Changing an antibody against a LysR-type helix-turn-helix protein

The target is an HTH lysR-type domain-containing protein from Pseudomonadota, possibly just one domain of it, and its residues appear without a prefix: MMAGRFPPLSTLRAFEAAARHLSFTQAAAELFMTQAAINHQIKTLEEWLGLKLFRQMNRRQLLTDKGQAYMAPIQDAL

The starting antibody Fv, with heavy (H:) and light (L:) chains each numbered sequentially, is: VH: EVQLVESGGGLVQPGGSLRLSCAASGYTISFYWINWVRQAPGKGLEWVGDIQPYSGITNYNQNFKDRFTISRDKSKNTAYLQMNSLRAEDTAVYYCARLKIDDDGLIALAYWGQGTLVTVSS VL: DIQMTQSPSSLSASVGDRVTITCRASESVSEDDDNYLNWFQQKPGKAPKLLIYSASSLESGVPSRFSGSGSGTDFTLTISSLQPEDFATYYCHQVYNIIKAFGQGTKVEIK

The two are predicted to dock like this:
């Protein structure tokens, strides 16, 4: 057995789009979701990982260093 | 270990163009903001602009927006500063620096290259 | 754009002196108890080195004689007992706005 363990795929897709746009609004538009749904998916992923992936500052979304490092494994999974 | 190395500086005539490179090692540049900062001889630090290499999103100091372009090549783990229509006042040491953003409150340019000198003169 | 003004522009001091440098932003660089203001040290011919982040937090490896304080628009860097290696130029830098301006610098010279 054994399985590699992955967070829900929808949370990974939300994160990847949000990281590309650095905007939950633009990620929501791309994925045909609401901004609230994107935020929920990101929070779910953060809880699953035990890590903060984004910080909001001055109305901008900033990808943390840990969020930046996590992006490569996510891209491989998608 | 994170390292940044600038290259491509040199002597160029007014009106000329030059492309600077910022080669990264010890990490993949894909998502880490890379900043360009310059310092004219005897003067202070001046922020030029930045890029988030994955998204390609760039921001510029308004003084440079029409003449300078920041780009990257992810396959070479390298960011670039393309400088056009150079003037004598563009003579400076040009640094690249990586923005560090951690989850304990740090947002700062924590990693710097050694700089590369650009001299604009006849 | 947020303008950053340091005071003084230069100072002369002796080893062992207490040194205080101020930085004023034209607009607040603080939000929700976070201060997006950093301090850098630069020696001639070298790249800047991060000393203080978030106004008051010491970067790893920086001696405890360096300290920072302030919030909003007014910030202070203090060196409690100046050492020979501290003669350098110091810059404040805000990362709150998209345009990440530096202060003009404060040169600390040996008296």
């Amino acid at each position: 057995m054994m399985a590699g363990r992955f967070p829900p795929l929808s949370t990974l897709r939300a994160f990847e789009a949000a990281a590309r746009h650095l905007s939950f609004t633009q990620a929501a538009a791309e994925l045909f979701m609401t901004q609230a749904a994107i935020n929920h998916q990101i929070k779910t992923l953060e809880e699953w990982l035990g890590l903060k992936l984004f910080r909001q500052m001055n109305r901008r979304q900033l990808l943390t260093d840990k969020g930046q490092a996590y992006m490569a494994p996510i891209q491989d999974a998608l | 270990e994170v390292q940044l190395v600038e290259s491509g500086g040199g002597l160029v005539q007014p009106g000329g163009s030059l492309r600077l490179s910022c080669a990264a090692s010890g990490y993949t540049i894909s998502f880490y903001w890379i900043n360009w900062v310059r310092q004219a001889p005897g003067k202070g630090l001046e922020w030029v602009g930045d890029i988030q290499p994955y998204s390609g999103i760039t921001n510029y100091n308004q003084n440079f927006k029409d003449r300078f372009t920041i780009s990257r090549d992810k396959s070479k783990n390298t960011a670039y500063l393309q400088m056009n229509s150079l003037r004598a006042e563009d003579t400076a040491v040009y640094y690249c620096a990586r923005l560090k953003i951690d989850d304990d409150g740090l947002i700062a340019l924590a990693y710097w290259g050694q700089g590369t000198l650009v001299t604009v003169s006849s | 754009d947020i303008q950053m003004t340091q005071s003084p522009s230069s100072l002369s001091a002796s080893v062992g002196d207490r040194v205080t440098i101020t930085c004023r932003a034209s607009e607040s660089v603080s939000e929700d108890d976070d201060n997006y203001l950093n301090w850098f040290q630069q020696k001639p011919g070298k790249a800047p080195k991060l000393l203080i982040y978030s106004a008051s937090s010491l970067e790893s490896g920086v001696p405890s004689r360096f300290s920072g304080s302030g919030s909003g628009t007014d910030f202070t860097l203090t060196i409690s007992s100046l050492q020979p290696e501290d003669f350098a130029t110091y810059y404040c830098h805000q990362v709150y706005n998209i345009i990440k301006a530096f202060g003009q610098g404060t040169k600390v010279e040996i008296k």

Every structure and every effect on binding here is a computer prediction rather than a measurement.

1. We begin with H:Q52→D, and the mutant ranks far lower than the starting design, which remains our reference. In CDR-H2, H:Q52 rests against L22, a leucine in a target loop. The mutant cannot be placed reliably on the target, so we have no new contacts to read. Aspartate is shorter and charged, and a carboxylate is plausibly a poor neighbour for leucine.

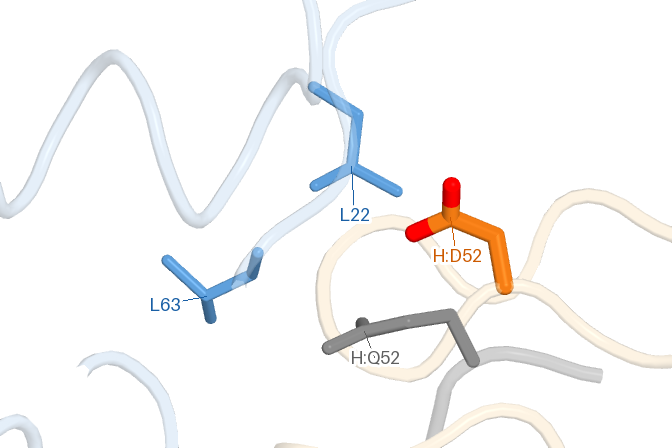
H:Q52→D near L22 and L63, with the mutant laid onto the earlier design's pose, the old side chain in gray, the new one in orange and target residues in blue. These views use one predicted model apiece and draw its polar contacts as dashes; a bond that most other predictions lack is treated as absent in the text.

2. With L:Y36→Q, the modelled interface deteriorates sharply. This CDR-L1 tyrosine lies against M57, on a target strand, and with glutamine the model finds no convincing way to dock the antibody. Methionine sits well on aromatic rings, so the likely cost is trading a broad face for a narrow, polar one.

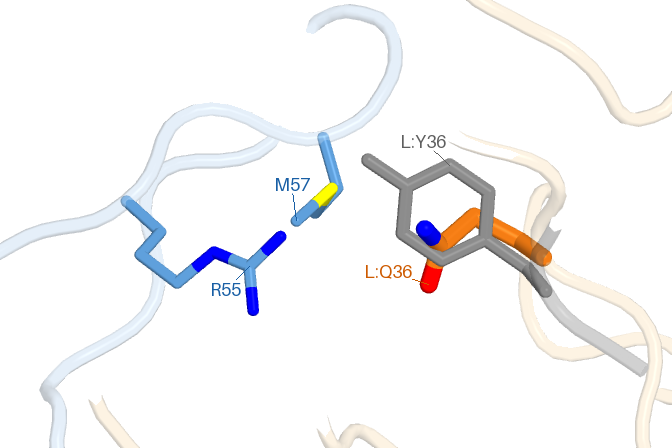
L:Y36→Q, shown with target residues R55 and M57.

3. The pair H:G105→Y/L:E31→S is much less likely to bind, by the model. In the reference, the backbone of H:G105 in CDR-H3 hydrogen-bonds to R55, and L:E31 in CDR-L1 hydrogen-bonds to the backbone of N58. Again the mutant's placement is uncertain. Serine may be too short to reach N58, or the tyrosine may disturb its loop, but we cannot separate the two.

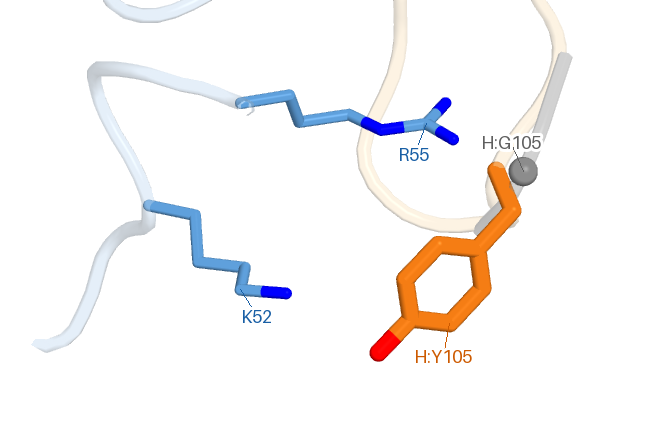
H:G105→Y near K52 and R55, with the mutant laid onto the earlier design's pose.

4. H:D103→E ranks higher and becomes the reference. The CDR-H3 aspartate leans on K52 and forms a salt bridge with K66. Glutamate gives up that bridge, but lies against both lysines and hydrogen-bonds to the backbone of K52. Its extra methylene seems to supply useful reach. The gain comes even though H:I101 leaves L62, H:G105 loses its bond to R55, and H:D102 approaches the like-charged D65.

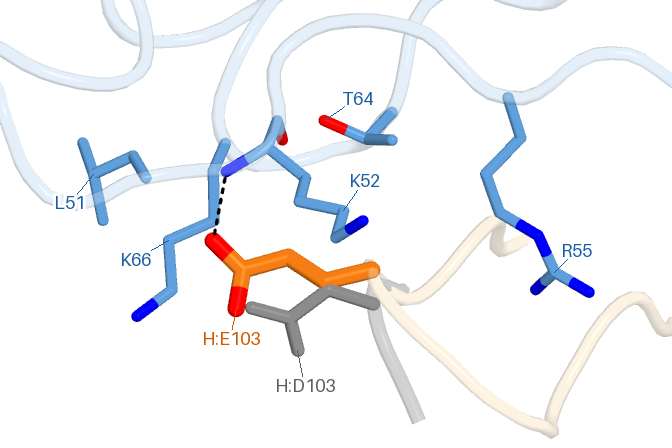
H:D103→E among target residues L51, K52, R55, T64 and K66.

5. Now take H:Q52→Y. The modelled interface improves, and we carry the change forward. Tyrosine keeps the glutamine's contact with L22 and adds a hydrogen bond to the backbone of A19. We can infer a good match: a ring for the leucine, and a hydroxyl that reaches the neighbouring helix. Around it, H:I101 returns to L62, while H:Y32 draws away from D65, and H:Y54 from M71 and Q75.

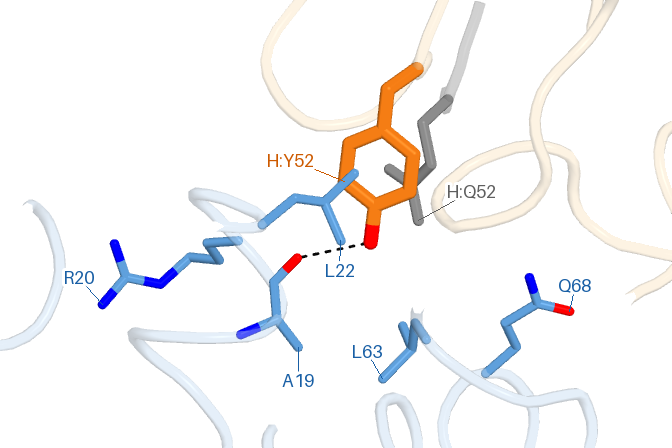
H:Q52→Y, with A19, R20, L22, L63 and Q68 of the target.

6. H:Y52→F/L:Y96→Q ranks far below the reference and yields no dependable model of the complex. Phenylalanine lacks the hydroxyl for the bond to A19. In CDR-L3, L:Y96 lies against M57 and N58 while its backbone hydrogen-bonds to N58 and R60, and glutamine removes the ring that may hold this arrangement together. Either loss, or both, could be responsible.

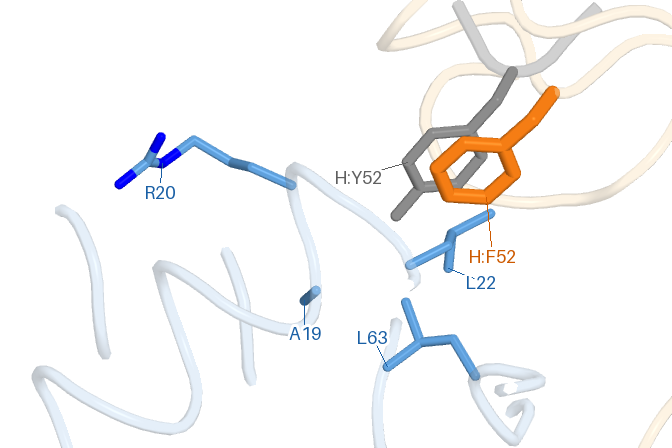
H:Y52→F beside target residues A19, R20, L22 and L63.

7. For L:D34→E, the ranking is essentially unchanged, so we keep the aspartate. That CDR-L1 residue has no lasting contact with the target, whereas the longer glutamate reaches R55 and forms a salt bridge. Why does that earn nothing? Perhaps the attraction only repays the cost of shedding water and fixing flexible side chains in place.

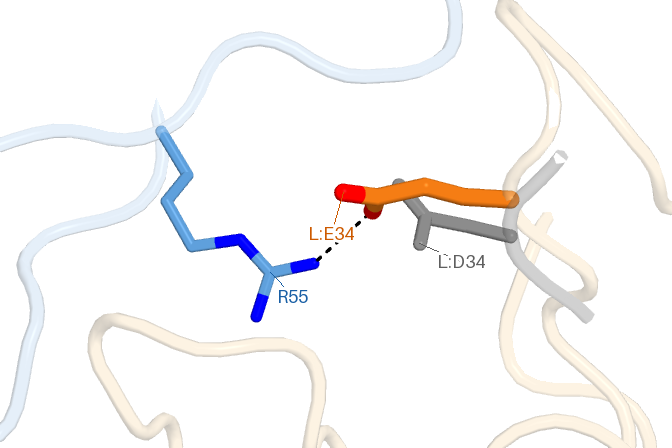
L:D34→E and the target's R55.

8. L:I98→F leaves the modelled interface about as good as before and is not adopted. Isoleucine at this CDR-L3 position rests against R60, and so does phenylalanine. An aromatic ring can pair well with arginine, but here it seems to offer no more than the branched side chain.

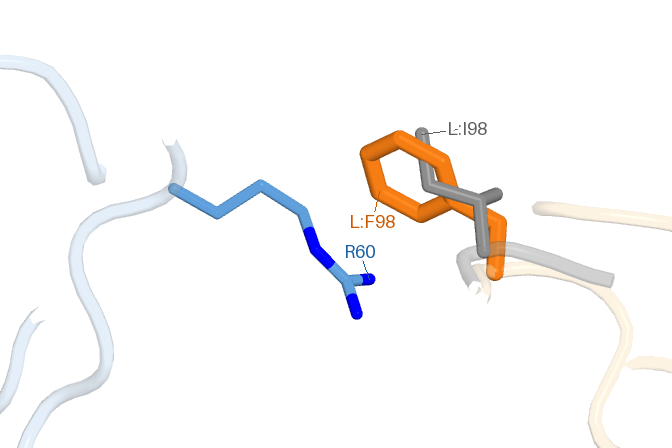
L:I98→F next to the target's R60.

9. With H:Y54→F, the mutant ranks level with the reference, which stands. Both rings lie against the helical residue R20 from CDR-H2. The tyrosine's hydrogen bond to Q75, present in the starting design, is already absent from the reference, so its hydroxyl appears to have little to do.

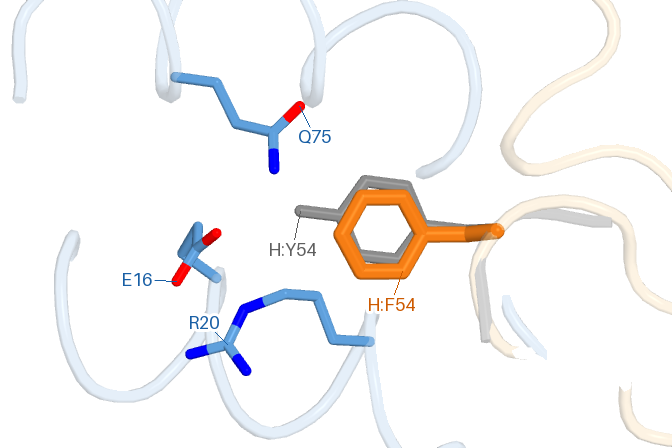
H:Y54→F, shown with target residues E16, R20 and Q75.

10. H:Y52→G is less likely to bind, by the model. Without a side chain, this position loses both the contact with L22 and the bond to A19. The neighbours adjust: H:P53 meets L22, and H:Y54 settles against L63 and M71, while H:F31 leaves M71. That rearrangement apparently cannot replace the tyrosine, which we retain.

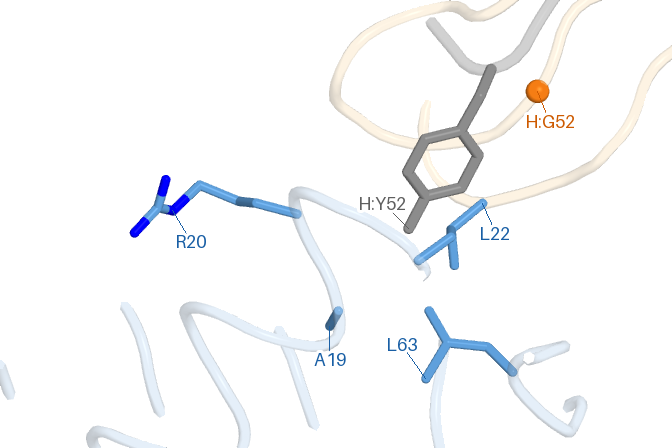
H:Y52→G near A19, R20, L22 and L63 of the target.

11. Under H:Y32→H/H:S55→A, the modelled interface improves, and both changes enter the reference. In CDR-H1, histidine keeps the tyrosine's contact with Q68 and adds a hydrogen bond to it, as suits a polar ring facing an amide. In CDR-H2, alanine only grazes R20, just as serine does. Meanwhile H:I101 loses a backbone hydrogen bond to the D65 side chain. The histidine offers the more visible explanation, but neither change is tested alone, so the credit belongs to the pair.

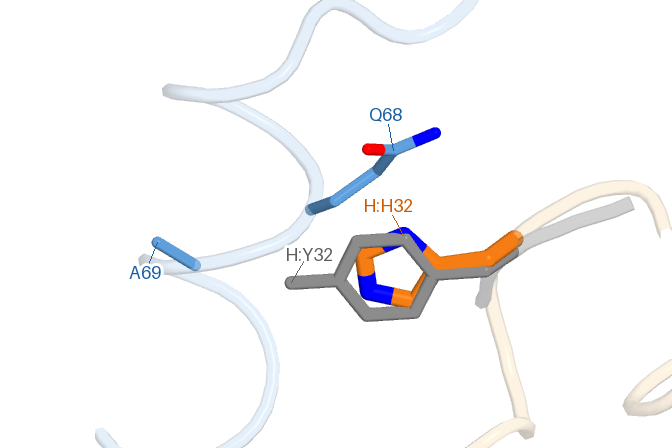
H:Y32→H with target residues Q68 and A69.

12. H:W33→Y/H:A55→D ranks much lower. Tyrosine in CDR-H1 still meets L22, though with a smaller ring than tryptophan, and aspartate, like alanine, hardly reaches R20. Further away, H:E103 parts from K66 and the H:L106 backbone loses a hydrogen bond to R55. The mutant gains a salt bridge from H:R98 to D65, and contacts of H:F31 with R20 and H:I101 with R55. These evidently fall short of compensating, and this mutant alone cannot divide the blame.

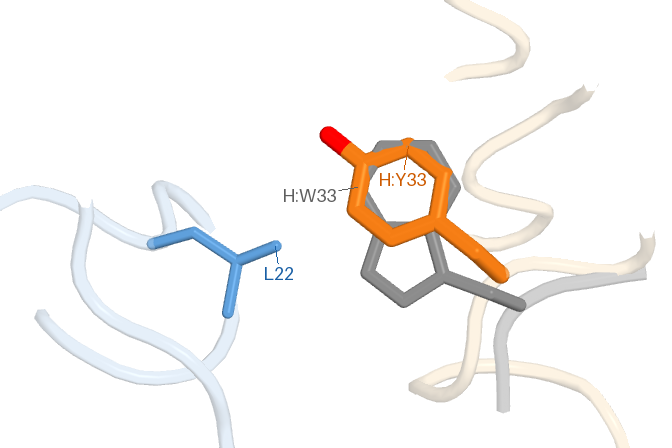
H:W33→Y beside the target's L22.

13. The modelled interface deteriorates badly with H:Y52→R/H:E103→P. Arginine stays against L22 but bonds to the backbone of R20 and H21 instead of A19. Proline touches K52 and T64, losing the glutamate's bond to the K52 backbone and its contact with K66. H:R98 and the H:I101 backbone both gain bonds to D65. A positive charge near R20, a stiffer CDR-H3, or the loss of an acid beside the lysines could each contribute.

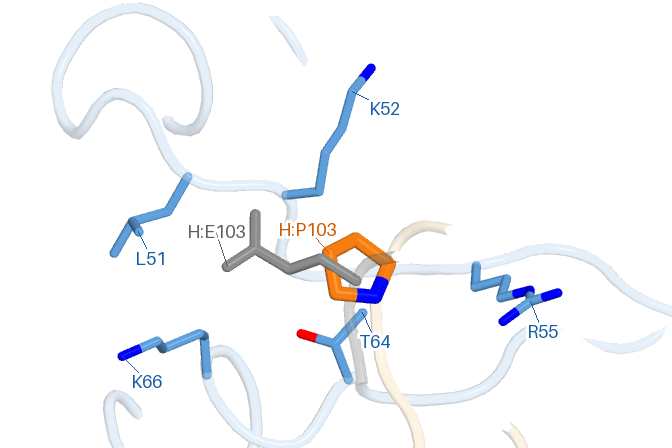
H:E103→P among L51, K52, R55, T64 and K66 of the target.

14. By the model, L:I98→T is about as likely to bind as the reference, and the isoleucine stays. The smaller, more polar threonine only brushes R60, where isoleucine sits firmly against it. Since phenylalanine is also neutral here, this side-chain contact probably contributes little.

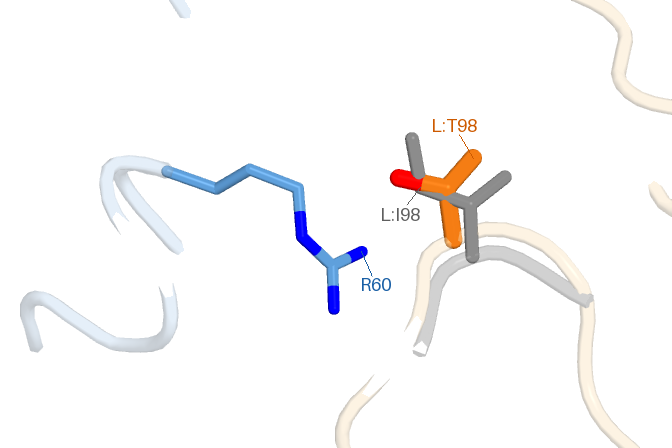
L:I98→T, shown with the target's R60.

15. L:V95→W ranks far lower. This CDR-L3 valine makes only glancing contact with M57 and R60. With tryptophan, the backbones of L:W95 and L:N97 hydrogen-bond to R60, and H:R98 and H:I101 gain bonds to D65. However, L:Y96 comes off M57 and H:L106 loses its bond to R55. The bulky ring probably reshapes the surrounding loops at the expense of more valuable contacts.

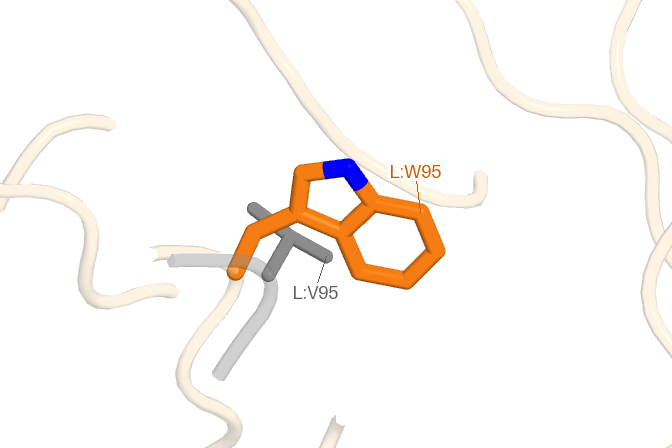
L:V95→W, with no target residue near enough to be drawn.

16. Here is H:A55→D by itself, and it ranks lower. Both residues only skim R20, and no salt bridge forms, so the contacts do not explain the drop. One possibility is that the charge loses some water without finding a partner. The drop is smaller than in mutant 12, suggesting that H:W33→Y adds a cost of its own there.

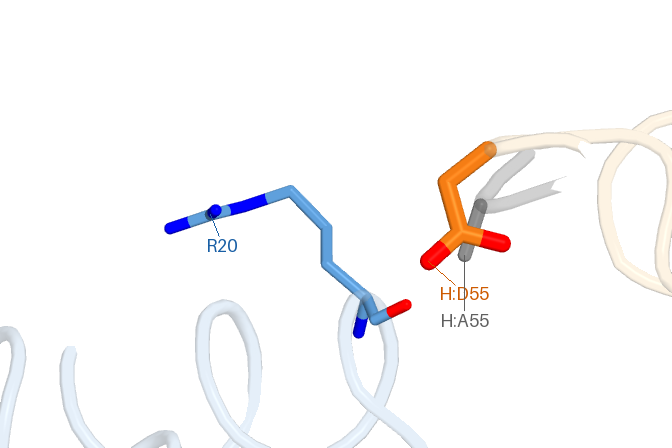
H:A55→D near the target's R20.

17. H:G105→R makes no real difference to the ranking and is left out. In the current reference glycine has only a marginal contact with R55, and the same holds for arginine. H:D102 gains a salt bridge to R55, the H:D104 backbone bonds to that residue too, and H:Y54 bonds to Q75, all without net benefit. This position can therefore accept a large side chain, which cautions us against blaming bulk alone for mutant 3.

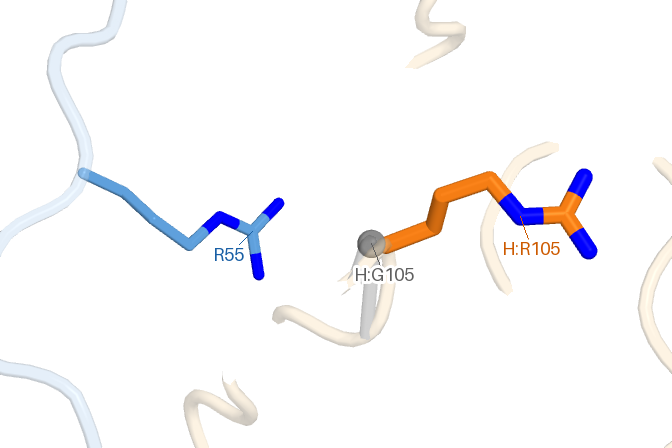
H:G105→R and target residue R55.

18. H:Y52→Q/H:E103→D, which restores the starting residues at both positions, is far less likely to bind, by the model. Glutamine now scarcely reaches L22 and makes no bond to A19. Aspartate recovers the K66 salt bridge but loses the bond to the K52 backbone, and the backbones of H:D102 and H:L106 both release R55. New bonds from the H:H32 backbone to Q68, H:Y54 to Q75 and H:R98 to D65 do not make up for this. The result agrees with the separate gains in mutants 4 and 5.

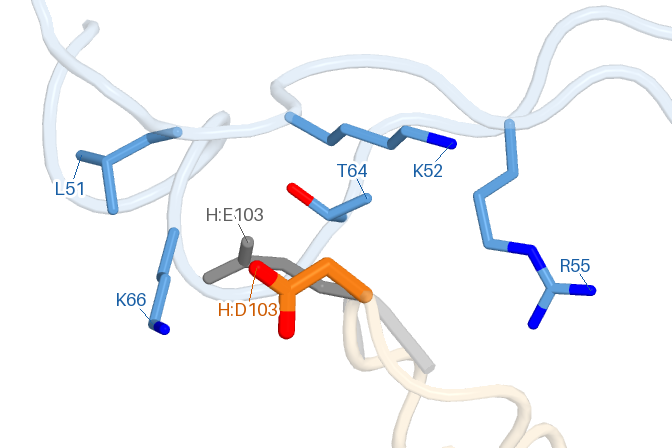
H:E103→D, with L51, K52, R55, T64 and K66 of the target.

The best design overall is mutant 11, which carries H:Y32→H/H:Q52→Y/H:S55→A/H:D103→E. It ranks far higher than the starting design, and its interface is predicted with confidence. Its sequence is: VH: EVQLVESGGGLVQPGGSLRLSCAASGYTISFHWINWVRQAPGKGLEWVGDIYPYAGITNYNQNFKDRFTISRDKSKNTAYLQMNSLRAEDTAVYYCARLKIDEDGLIALAYWGQGTLVTVSS VL: DIQMTQSPSSLSASVGDRVTITCRASESVSEDDDNYLNWFQQKPGKAPKLLIYSASSLESGVPSRFSGSGSGTDFTLTISSLQPEDFATYYCHQVYNIIKAFGQGTKVEIK

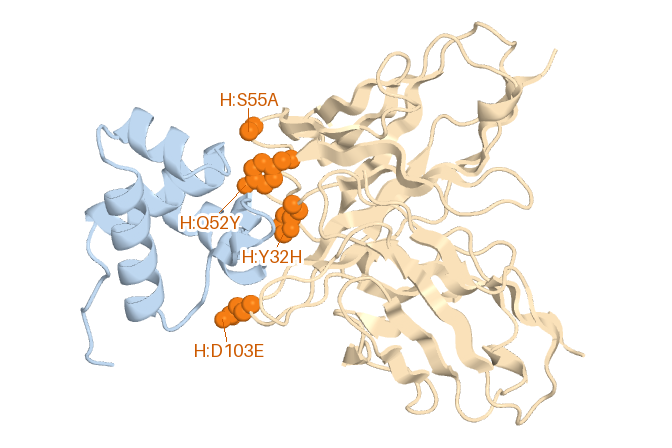
The whole final complex, with the target in pale blue, the antibody in pale orange and the side chains that differ from the start as orange spheres.

So what does this target want from a binder? Around L22, the predictions favor large aromatic side chains: H:W33, and H:Y52 with its reach to the A19 backbone, with H:I57 alongside. Beside K52 and K66 they favor the longer acid, H:E103, while H:I101 rests on L62 and T64 and the CDR-H3 backbone bonds to D65 and R55. At M57 they favor the ring of L:Y36, and probably that of L:Y96. H:F31 covers L63, Q68 and M71 and is never varied. H:H32, bonding to Q68, is favored together with a small, neutral H:A55.

The predictions tolerate the alternatives tried singly at H:Y54, H:G105, L:D34 and L:I98. They argue against aspartate or glycine in place of H:Y52, aspartate at H:A55, glutamine at L:Y36 and tryptophan at L:V95. An added salt bridge is no guarantee of a higher rank here; the predictions favor keeping L22 and M57 well covered and using side chains long enough to reach the target's backbone.